The target is the Zf-RVT domain-containing protein from Cephalotus follicularis, possibly a single domain of it.

Target sequence: MSLGIVDSATCAFNCGDNENVAHLFFACPYSSYVWKKVLGFCNIFRSLLPWLDEIQWMVDHSRGKTLSQNLRKLAFGVTTYHIWMERNRRCFRNTYLPPEEIISRIQGEVAAKLSIIARDRSYGEREHSLCINWGINTC

Starting minibinder sequence: RRERREARRLLRLARRLFGDDWGRAARPYARRRRPSSWPFDSPYSRAVERVAFAGYGIFFRRGDRDEERFFDRRDDDDDD

Folding the sequences together gives this model.
Amino acid sequence: MSLGIVDSATCAFNCGDNENVAHLFFACPYSSYVWKKVLGFCNIFRSLLPWLDEIQWMVDHSRGKTLSQNLRKLAFGVTTYHIWMERNRRCFRNTYLPPEEIISRIQGEVAAKLSIIARDRSYGEREHSLCINWGINTC
Amino acid sequence: RRERREARRLLRLARRLFGDDWGRAARPYARRRRPSSWPFDSPYSRAVERVAFAGYGIFFRRGDRDEERFFDRRDDDDDD
């Protein structure tokens, strides 16, 4: 085993498993906790799927342009980014954020863009419930 | 190889998910030489990084986000 590859092949979140993409998204206890919370904010309550099946689910349910569909795309993109950046931060900067901080950053960034996406649209009670979940009172 | 096939599937799914915005958001990461951001480098890990940055970039321009440097200041790839 090469020195760098073996040491870097362990999960950056120190969960005891080896790193690979399917583990990082979203089998690792750290990432699964984050993603499950985010799905909850989207009013999605189901078991987590393997990474490619999570994306396939999003394709099947979230390609349109409704508020909930755009929210799910936004949340997926922001979550994927922050998990990737935290993994990199641990690998290269030796600094560590708890999952609650990552969730807080996701919430803030999603909320900021959701308010723009929701602008100039008429919404019912279900869309209002989603905005409340994300901390937005003006949907 | 299996990793190449999975990378292609991942990118195809990302394109289907994000639609017309994908081409715009992903272009900077498709042809860009990158300092290594992985301890290992594979077609699949490159595809994952592209999806992560492009998926975020659909909604956030580079100037709209905190830019974290995960490479030293001299880690411009000087293969050119």
């Amino acid at each position: 085993m090469s020195l760098g590859i073996v040491d870097s092949a362990t999960c950056a979140f120190n969960c005891g498993d080896n790193e690979n993409v399917a583990h990082l998204f979203f089998a690792c206890p750290y990432s699964s906790y984050v993603w499950k919370k985010v799905l909850g904010f989207c009013n999605i309550f189901r078991s987590l799927l393997p990474w490619l099946d999570e994306i396939q689910w999003m394709v099947d349910h979230s390609r349109g342009k409704t508020l909930s569909q755009n929210l799910r795309k936004l949340a997926f993109g922001v979550t994927t980014y922050h998990i990737w950046m935290e993994r990199n931060r641990r690998c290269f900067r030796n600094t560590y954020l708890p999952p609650e901080e990552i969730i807080s950053r996701i919430q803030g960034e999603v909320a900021a863009k959701l308010s723009i996406i929701a602008r100039d649209r008429s919404y019912g009670e279900r869309e209002h419930s989603l905005c409340i979940n994300w901390g937005i009172n003006t949907c | 190889r299996r990793e190449r096939r999975e990378a292609r599937r991942l990118l195809r799914l990302a394109r289907r998910l994000f639609g017309d915005d994908w081409g715009r958001a992903a272009r900077p990461y498709a042809r860009r030489r990158r300092p290594s951001s992985w301890p290992f480098d594979s077609p699949y890990s490159r595809a994952v990084e592209r999806v992560a940055f492009a998926g975020y970039g659909i909604f956030f321009r580079r100037g709209d986000r905190d830019e974290e440097r995960f490479f030293d200041r001299r880690d411009d790839d000087d293969d050119d």

All structures and binding effects described here are computed rather than measured, and they may be mistaken.

The first trial makes three swaps in the binder: phenylalanine 53 to tyrosine, phenylalanine 60 to tyrosine and phenylalanine 70 to leucine. Predicted affinity falls. Tyr53 keeps the target's Tyr81 and Trp84 but loses Met85, and Tyr60 only grazes target Glu109 and Lys113, where phenylalanine packed against both and against Val78. Leu70 gives up the target patch of Met85, Asn88, Arg89 and Phe92. The added hydroxyls may suit these partly nonpolar sites poorly, but no swap is isolated, and the starting design remains the running best.

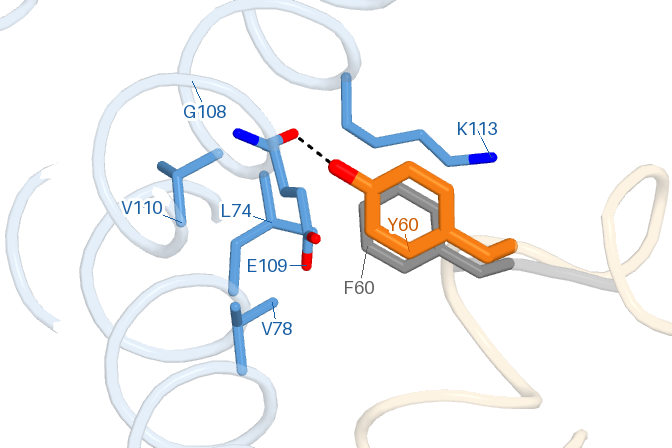
Phenylalanine 60 to tyrosine near target Val78, Glu109 and Lys113, with the old side chain gray, the new one orange and target residues blue. Throughout, dashed lines are the polar contacts of just the one model drawn; the discussion ignores those that don't recur across predictions.

Next, phenylalanine 18 to methionine, in the binder's first helix, weakens the modelled interaction. Phe18 lies against target Lys73, whereas the variant cannot be placed with confidence. A flat ring plausibly supports the lysine's hydrocarbon stem better than a flexible chain does.

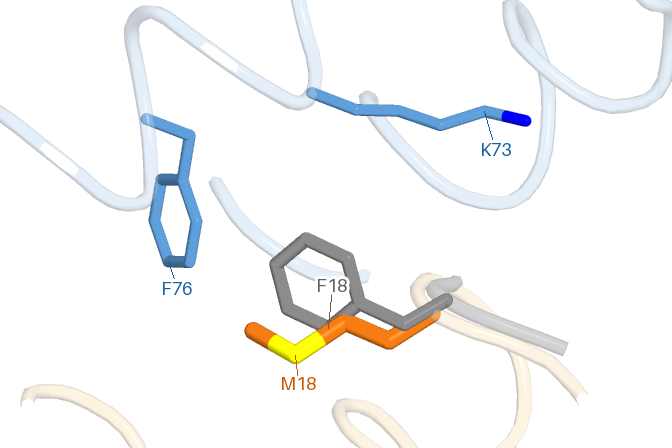
Phenylalanine 18 to methionine beside target Lys73 and Phe76.

Aspartate 78 to phenylalanine, in the binder's tail, leaves predicted affinity essentially unchanged. Neither residue makes a lasting contact with the target, and the swap is not kept.

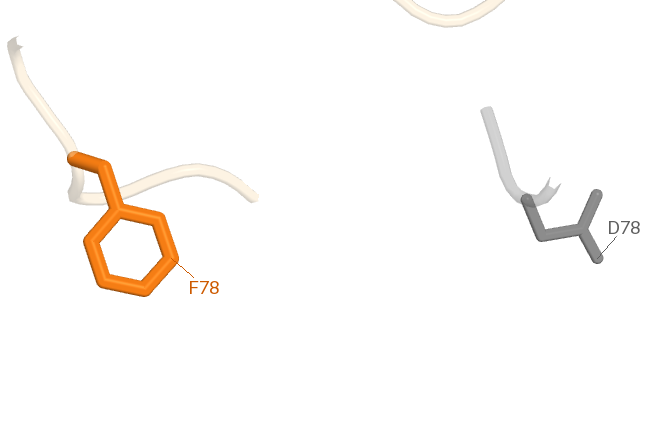
Aspartate 78 to phenylalanine, with the old binder laid onto the new pose and no target residue close enough to draw.

Combining leucine 17 to asparagine, glutamate 49 to tyrosine and phenylalanine 53 to valine brings a large predicted loss. No reliable pose emerges. Leu17 had nestled among target Met58, Val59, Lys73 and Phe76, while in the binder's third helix Glu49 lay against target Trp84 and Phe53 against Tyr81, Trp84 and Met85. Making one hydrophobic anchor polar while shrinking another probably undermines both sites.

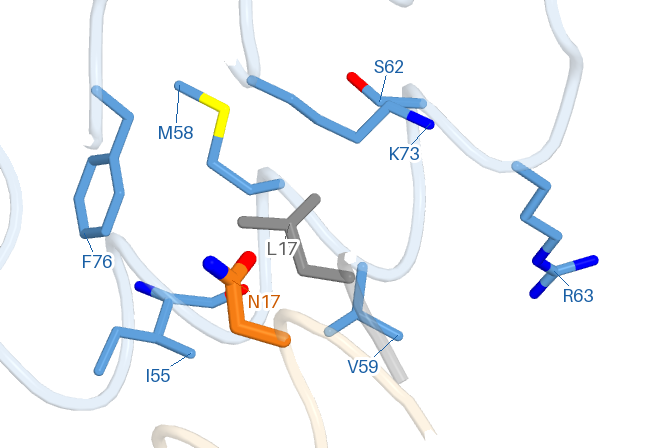
Leucine 17 to asparagine among target Met58, Val59, Lys73 and Phe76.

With arginine 9 to methionine and leucine 13 to methionine, the binder underperforms in silico. Its placement becomes uncertain. Arg9 had packed on target Leu52 and formed a salt bridge with Asp53, and Leu13 had rested on target Ile55 and Gln56. Methionine cannot replace that charge pair, which may explain part of the loss.

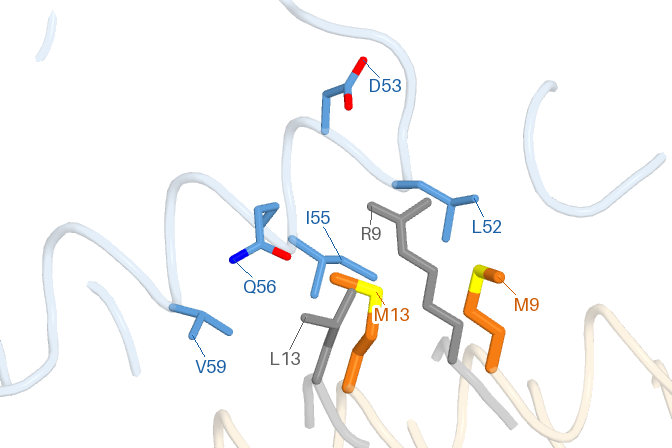
Arginine 9 to methionine and leucine 13 to methionine near target Leu52, Asp53, Ile55 and Gln56.

Phenylalanine 70 to serine, together with aspartate 78 to phenylalanine, yields a predicted gain. Ser70, in the fourth helix, merely brushes target Arg93, but the binder's neighbouring Phe71 now covers the patch that Phe70 held. Binder Phe40 gains target Arg87, and binder Glu68 packs on and hydrogen-bonds to target Tyr81. Since Phe78 still lacks a partner and was neutral alone, the serine is the likelier cause, perhaps by letting the helix settle differently. Both swaps enter the running best.

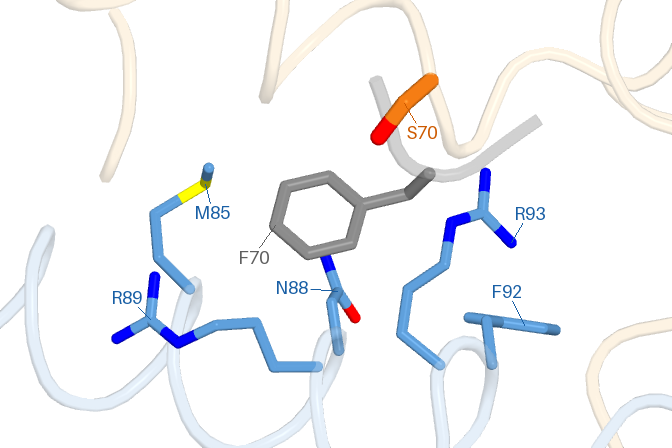
Phenylalanine 70 to serine near target Met85, Asn88, Arg89, Phe92 and Arg93.

The next trial combines leucine 13 to methionine, phenylalanine 60 to tyrosine and phenylalanine 71 to isoleucine, and predicted affinity drops steeply. Met13 reaches more of the target, adding Leu52 and Gln56 to Ile55. However, Tyr60 retains only target Lys113, and Ile71 leaves the patch around target Met85 and Phe92 altogether. The pose shifts, and binder Phe59 loses its backbone hydrogen bond to Lys113. Losing so much aromatic packing probably outweighs anything methionine adds.

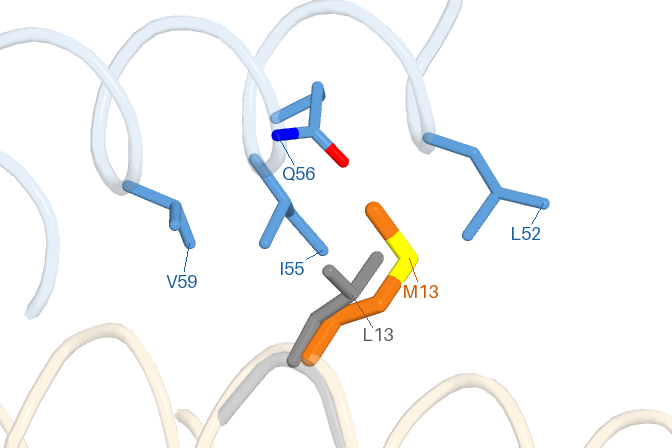
Leucine 13 to methionine beside target Leu52, Ile55, Gln56 and Val59.

Predicted affinity is lower after phenylalanine 59 to methionine and glutamate 67 to tryptophan. Met59 keeps the backbone bond to target Lys113 but trades Lys73 for Val78 and Glu109. Trp67 finds no stable partner, whereas glutamate packed on target Met85 and formed a salt bridge with Arg89. The binder also moves, separating its Glu68 from target Tyr81. Bulk seems a poor substitute for a well-placed charge here.

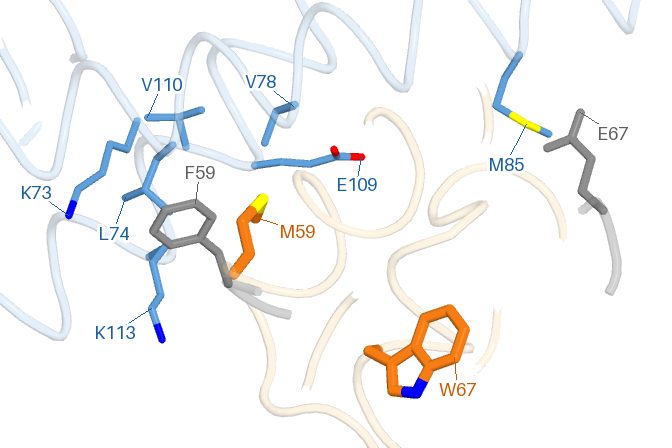
Phenylalanine 59 to methionine and glutamate 67 to tryptophan, with target Lys73, Leu74, Met85 and Lys113.

Tryptophan 38 to asparagine, phenylalanine 40 to leucine and glutamate 68 to aspartate together give a predicted loss. In the binder's loop, Asn38 exchanges packing on target Asn88 and Phe92 for a hydrogen bond to Arg87, and Leu40 loses target Val21 and Trp84. Asp68 keeps its charge but appears too short to reach target Tyr81. Each replacement is smaller, so reduced reach may be the common problem.

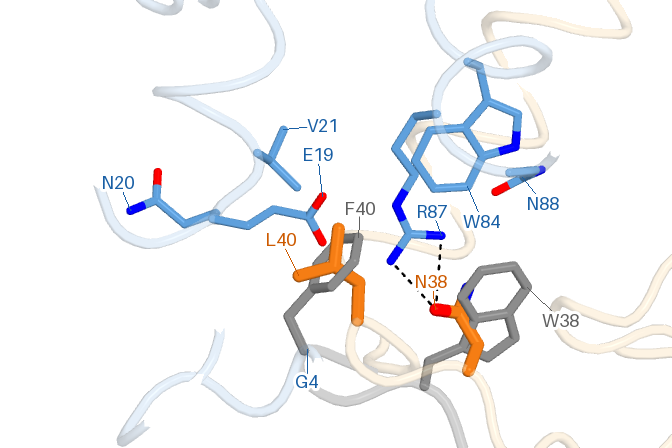
Tryptophan 38 to asparagine and phenylalanine 40 to leucine near target Val21, Trp84, Arg87 and Asn88.

The modelled interaction gets much weaker with arginine 16 to glutamine and glutamate 49 to leucine. Gln16 still packs on target Val59 and removes a positive charge from beside target Arg63, which should help in principle. Leu49, though, lies against target Trp84 without the hydrogen bond that glutamate made. The pose shifts, gaining some packing but parting binder Phe53 from target Met85 and binder Glu68 from target Tyr81. Either swap could be responsible.

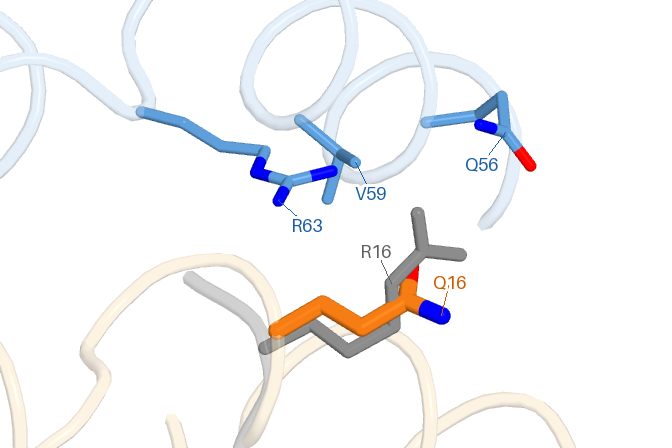
Arginine 16 to glutamine beside target Gln56, Val59 and Arg63.

Leucine 17 to lysine, phenylalanine 53 to serine and tyrosine 56 to phenylalanine make predicted affinity fall sharply. The binder has no dependable placement. Lysine brings a charge to the largely hydrophobic site beside target Lys73, and serine removes the ring that lay on target Tyr81, Trp84 and Met85. Phe56 lacks the hydroxyl with which tyrosine could hydrogen-bond to target Glu109. All three plausibly contribute.

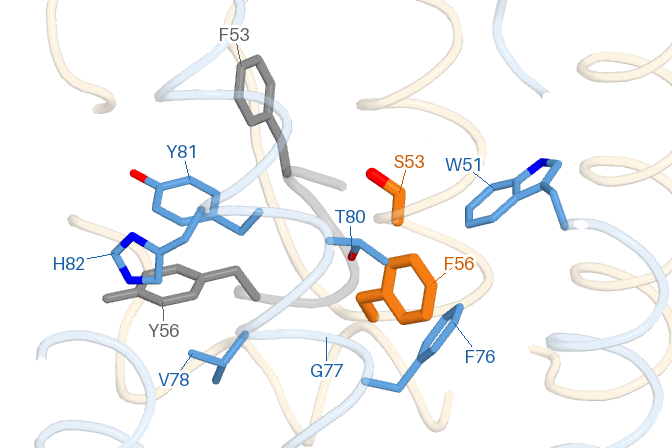
Tyrosine 56 to phenylalanine and phenylalanine 53 to serine near target Val78, Thr80 and Tyr81, with the variant laid onto the earlier design's pose.

On its own, proline 39 to arginine underperforms in silico. This loop position moves from target Val6 to Ser8 as the pose shifts. Binder Trp38 leaves target Asn88 and Phe92 for Glu19, which binder Phe40 no longer touches. Proline's rigid ring may help hold its neighbours in place.

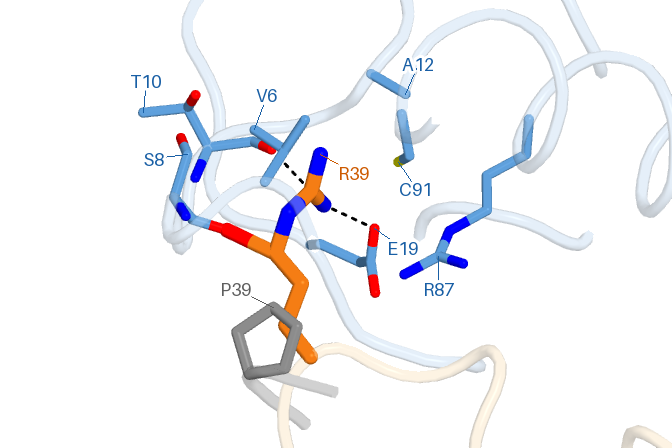
Proline 39 to arginine near target Val6, Ser8, Glu19 and Arg87.

Arginine 16 to methionine, paired with phenylalanine 40 to tryptophan, produces a large predicted loss. Met16 keeps target Val59 without the like-charge pairing, and Trp40 retains the old packing while adding a hydrogen bond to target Glu19. Yet the binder shifts, and its Glu49 loses the hydrogen bond to target Trp84. The swapped residues' own contacts do not explain the result.

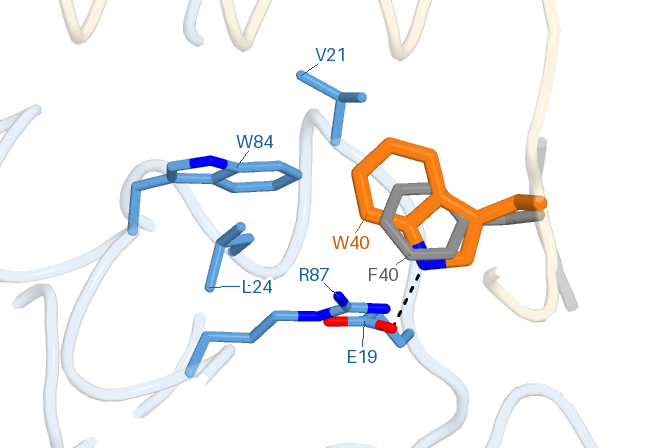
Phenylalanine 40 to tryptophan among target Glu19, Val21, Trp84 and Arg87.

Glutamate 6 to asparagine, in the first helix, raises predicted affinity. Glutamate had no steady partner, whereas Asn6 packs on target Leu52. Binder Arg9 regains its salt bridge with target Asp53, and binder Leu13 reaches target Val59. Removing a negative charge near Asp53 may let the helix sit closer. The swap joins the running best.

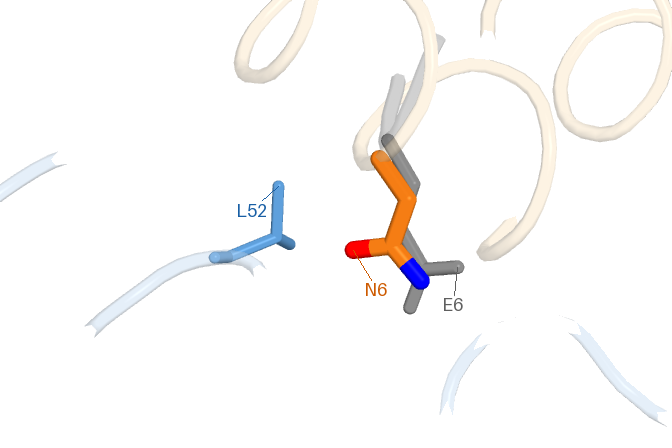
Glutamate 6 to asparagine beside target Leu52.

When proline 39 to arginine accompanies isoleucine 58 to valine, the modelled interaction gets weaker. Arg39 keeps target Ala9 but loses Ser8, and binder position 58 has no stable target contact in either form. Farther away, binder Val48 loses target Trp84, and binder Glu67 loses target Met85 and Arg89. A disturbed loop would fit the earlier arginine result, although valine may also contribute.

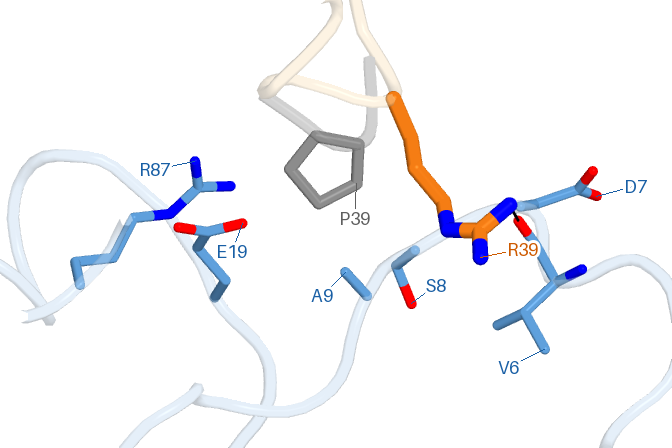
Proline 39 to arginine near target Ser8, Ala9, Glu19 and Arg87.

Predicted affinity rises with tyrosine 44 to glutamate, serine 45 to phenylalanine and aspartate 77 to glutamate. In the third helix, Glu44 keeps target Val21 but surrenders tyrosine's packing and hydrogen bond with Trp51, which binder Val48 now touches. Phe45 turns an idle position into one that packs on target Glu19, Asn20, Val21 and Trp84, while binder Glu77 stays unengaged. The new ring is an appealing explanation, but it is never tested alone. All three swaps pass into the running best.

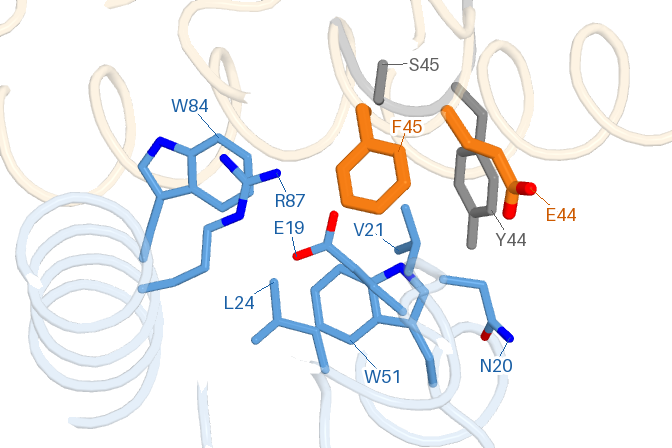
Serine 45 to phenylalanine and tyrosine 44 to glutamate near target Glu19, Val21, Trp51 and Trp84.

A trial of proline 39 to arginine, valine 48 to phenylalanine and serine 70 to phenylalanine lowers predicted affinity. Arg39 reaches target Cys91 but sits near the like charge of Arg87. Phe48 holds target Val21 and Phe25 while losing Trp51 and Trp84, suggesting that valine fits this space better. Phe70 forfeits the hydrogen bonds that serine now makes to target Arg93 and does not recover its original patch.

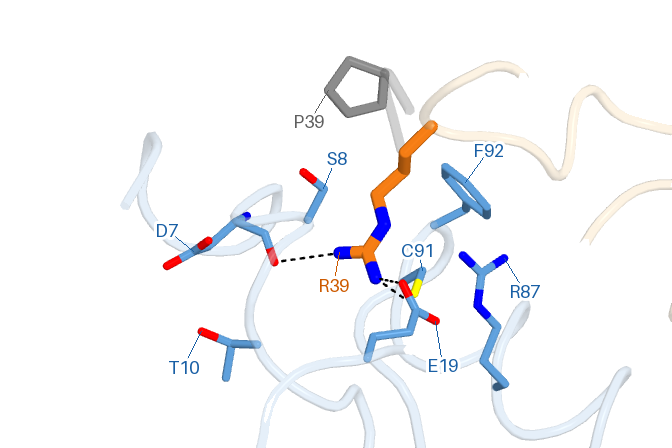
Proline 39 to arginine near target Ser8, Arg87 and Cys91.

After aspartate 41 to proline, predicted affinity is far lower. Neither loop residue has a steady target contact, yet binder Glu49 loses its hydrogen bond to target Trp84, and binder Glu67 loses target Met85. The effect appears indirect: proline restricts the backbone and lacks an amide hydrogen, so it may distort the approach to the third helix.

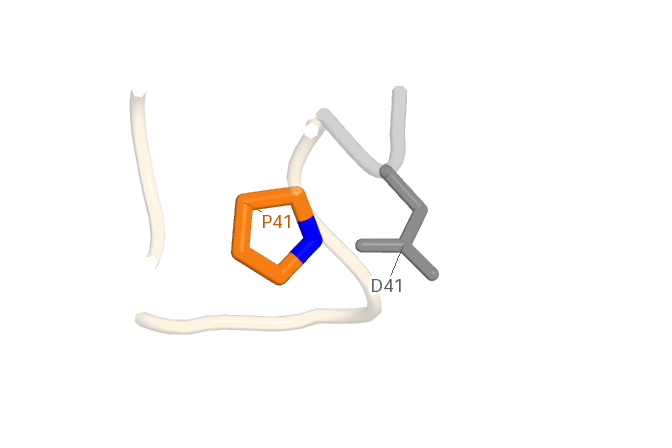
Aspartate 41 to proline, with no target residue close enough to draw.

Proline 39 to arginine, made alone on the current running best, results in a predicted loss. Arg39 forms a salt bridge with target Glu19 and hydrogen bonds to the backbone of Ser8 and Thr10, though it remains near Arg87. Meanwhile, binder Glu67 loses its salt bridge to target Arg89, and binder Glu68 its hydrogen bond to target Tyr81. Attractive local contacts evidently need not compensate for changes elsewhere, and proline stays.

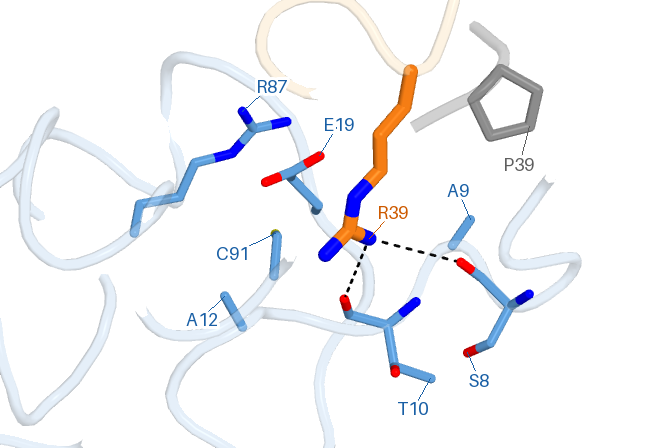
Proline 39 to arginine among target Ser8, Thr10, Glu19, Arg87 and Cys91.

The best design overall carries Asn6, Glu44, Phe45, Ser70, Glu77 and Phe78. Its predicted affinity is far higher than that of the starting design, and its interface is modelled with confidence.

Final sequence: RRERRNARRLLRLARRLFGDDWGRAARPYARRRRPSSWPFDSPEFRAVERVAFAGYGIFFRRGDRDEERSFDRRDDEFDD

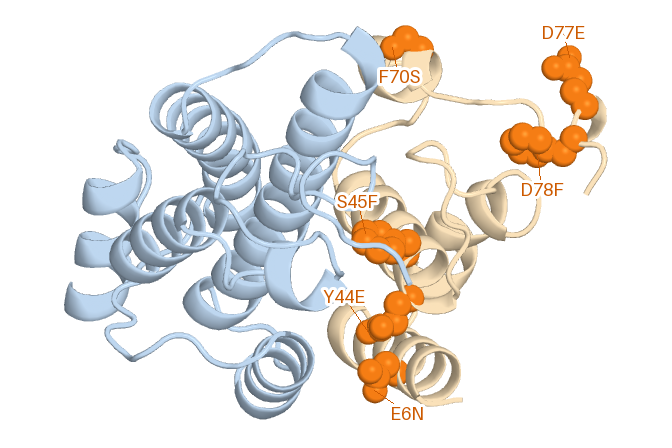
The final complex, with the target pale blue, the binder pale orange and the side chains that differ from the start as orange spheres.

For this target, the predictions favor hydrophobic anchors supported by well-placed polar groups, although many positions are tested only in combination. In the binder's first helix, Leu10, Leu13 and Leu17 cover the target surface from Trp51 to Val59, and Phe18 rests on target Lys73. Arginine is favored at binder position 9, opposite target Asp53, and neutral asparagine at position 6. Around target Trp84, the binder does best in silico with aromatic rings at 45 and 53, a compact valine at 48 and a hydrogen-bonding glutamate at 49. Binder Tyr56 bonds to target Glu109, while Phe59 and Phe60 meet target Lys113. In the fourth helix, the preferred arrangement has glutamates at 67 and 68 facing target Arg89 and Tyr81, a small serine at 70, and phenylalanine at 71 on target Met85 and Phe92.

The same predictions argue against making the anchors smaller or more polar, against tyrosine at binder position 60, and against disturbing the binder's loop with arginine at 39 or proline at 41. They give no support to replacing binder Arg16 merely because it lies near target Arg63. A new contact is favored only when the rest of the interface largely holds.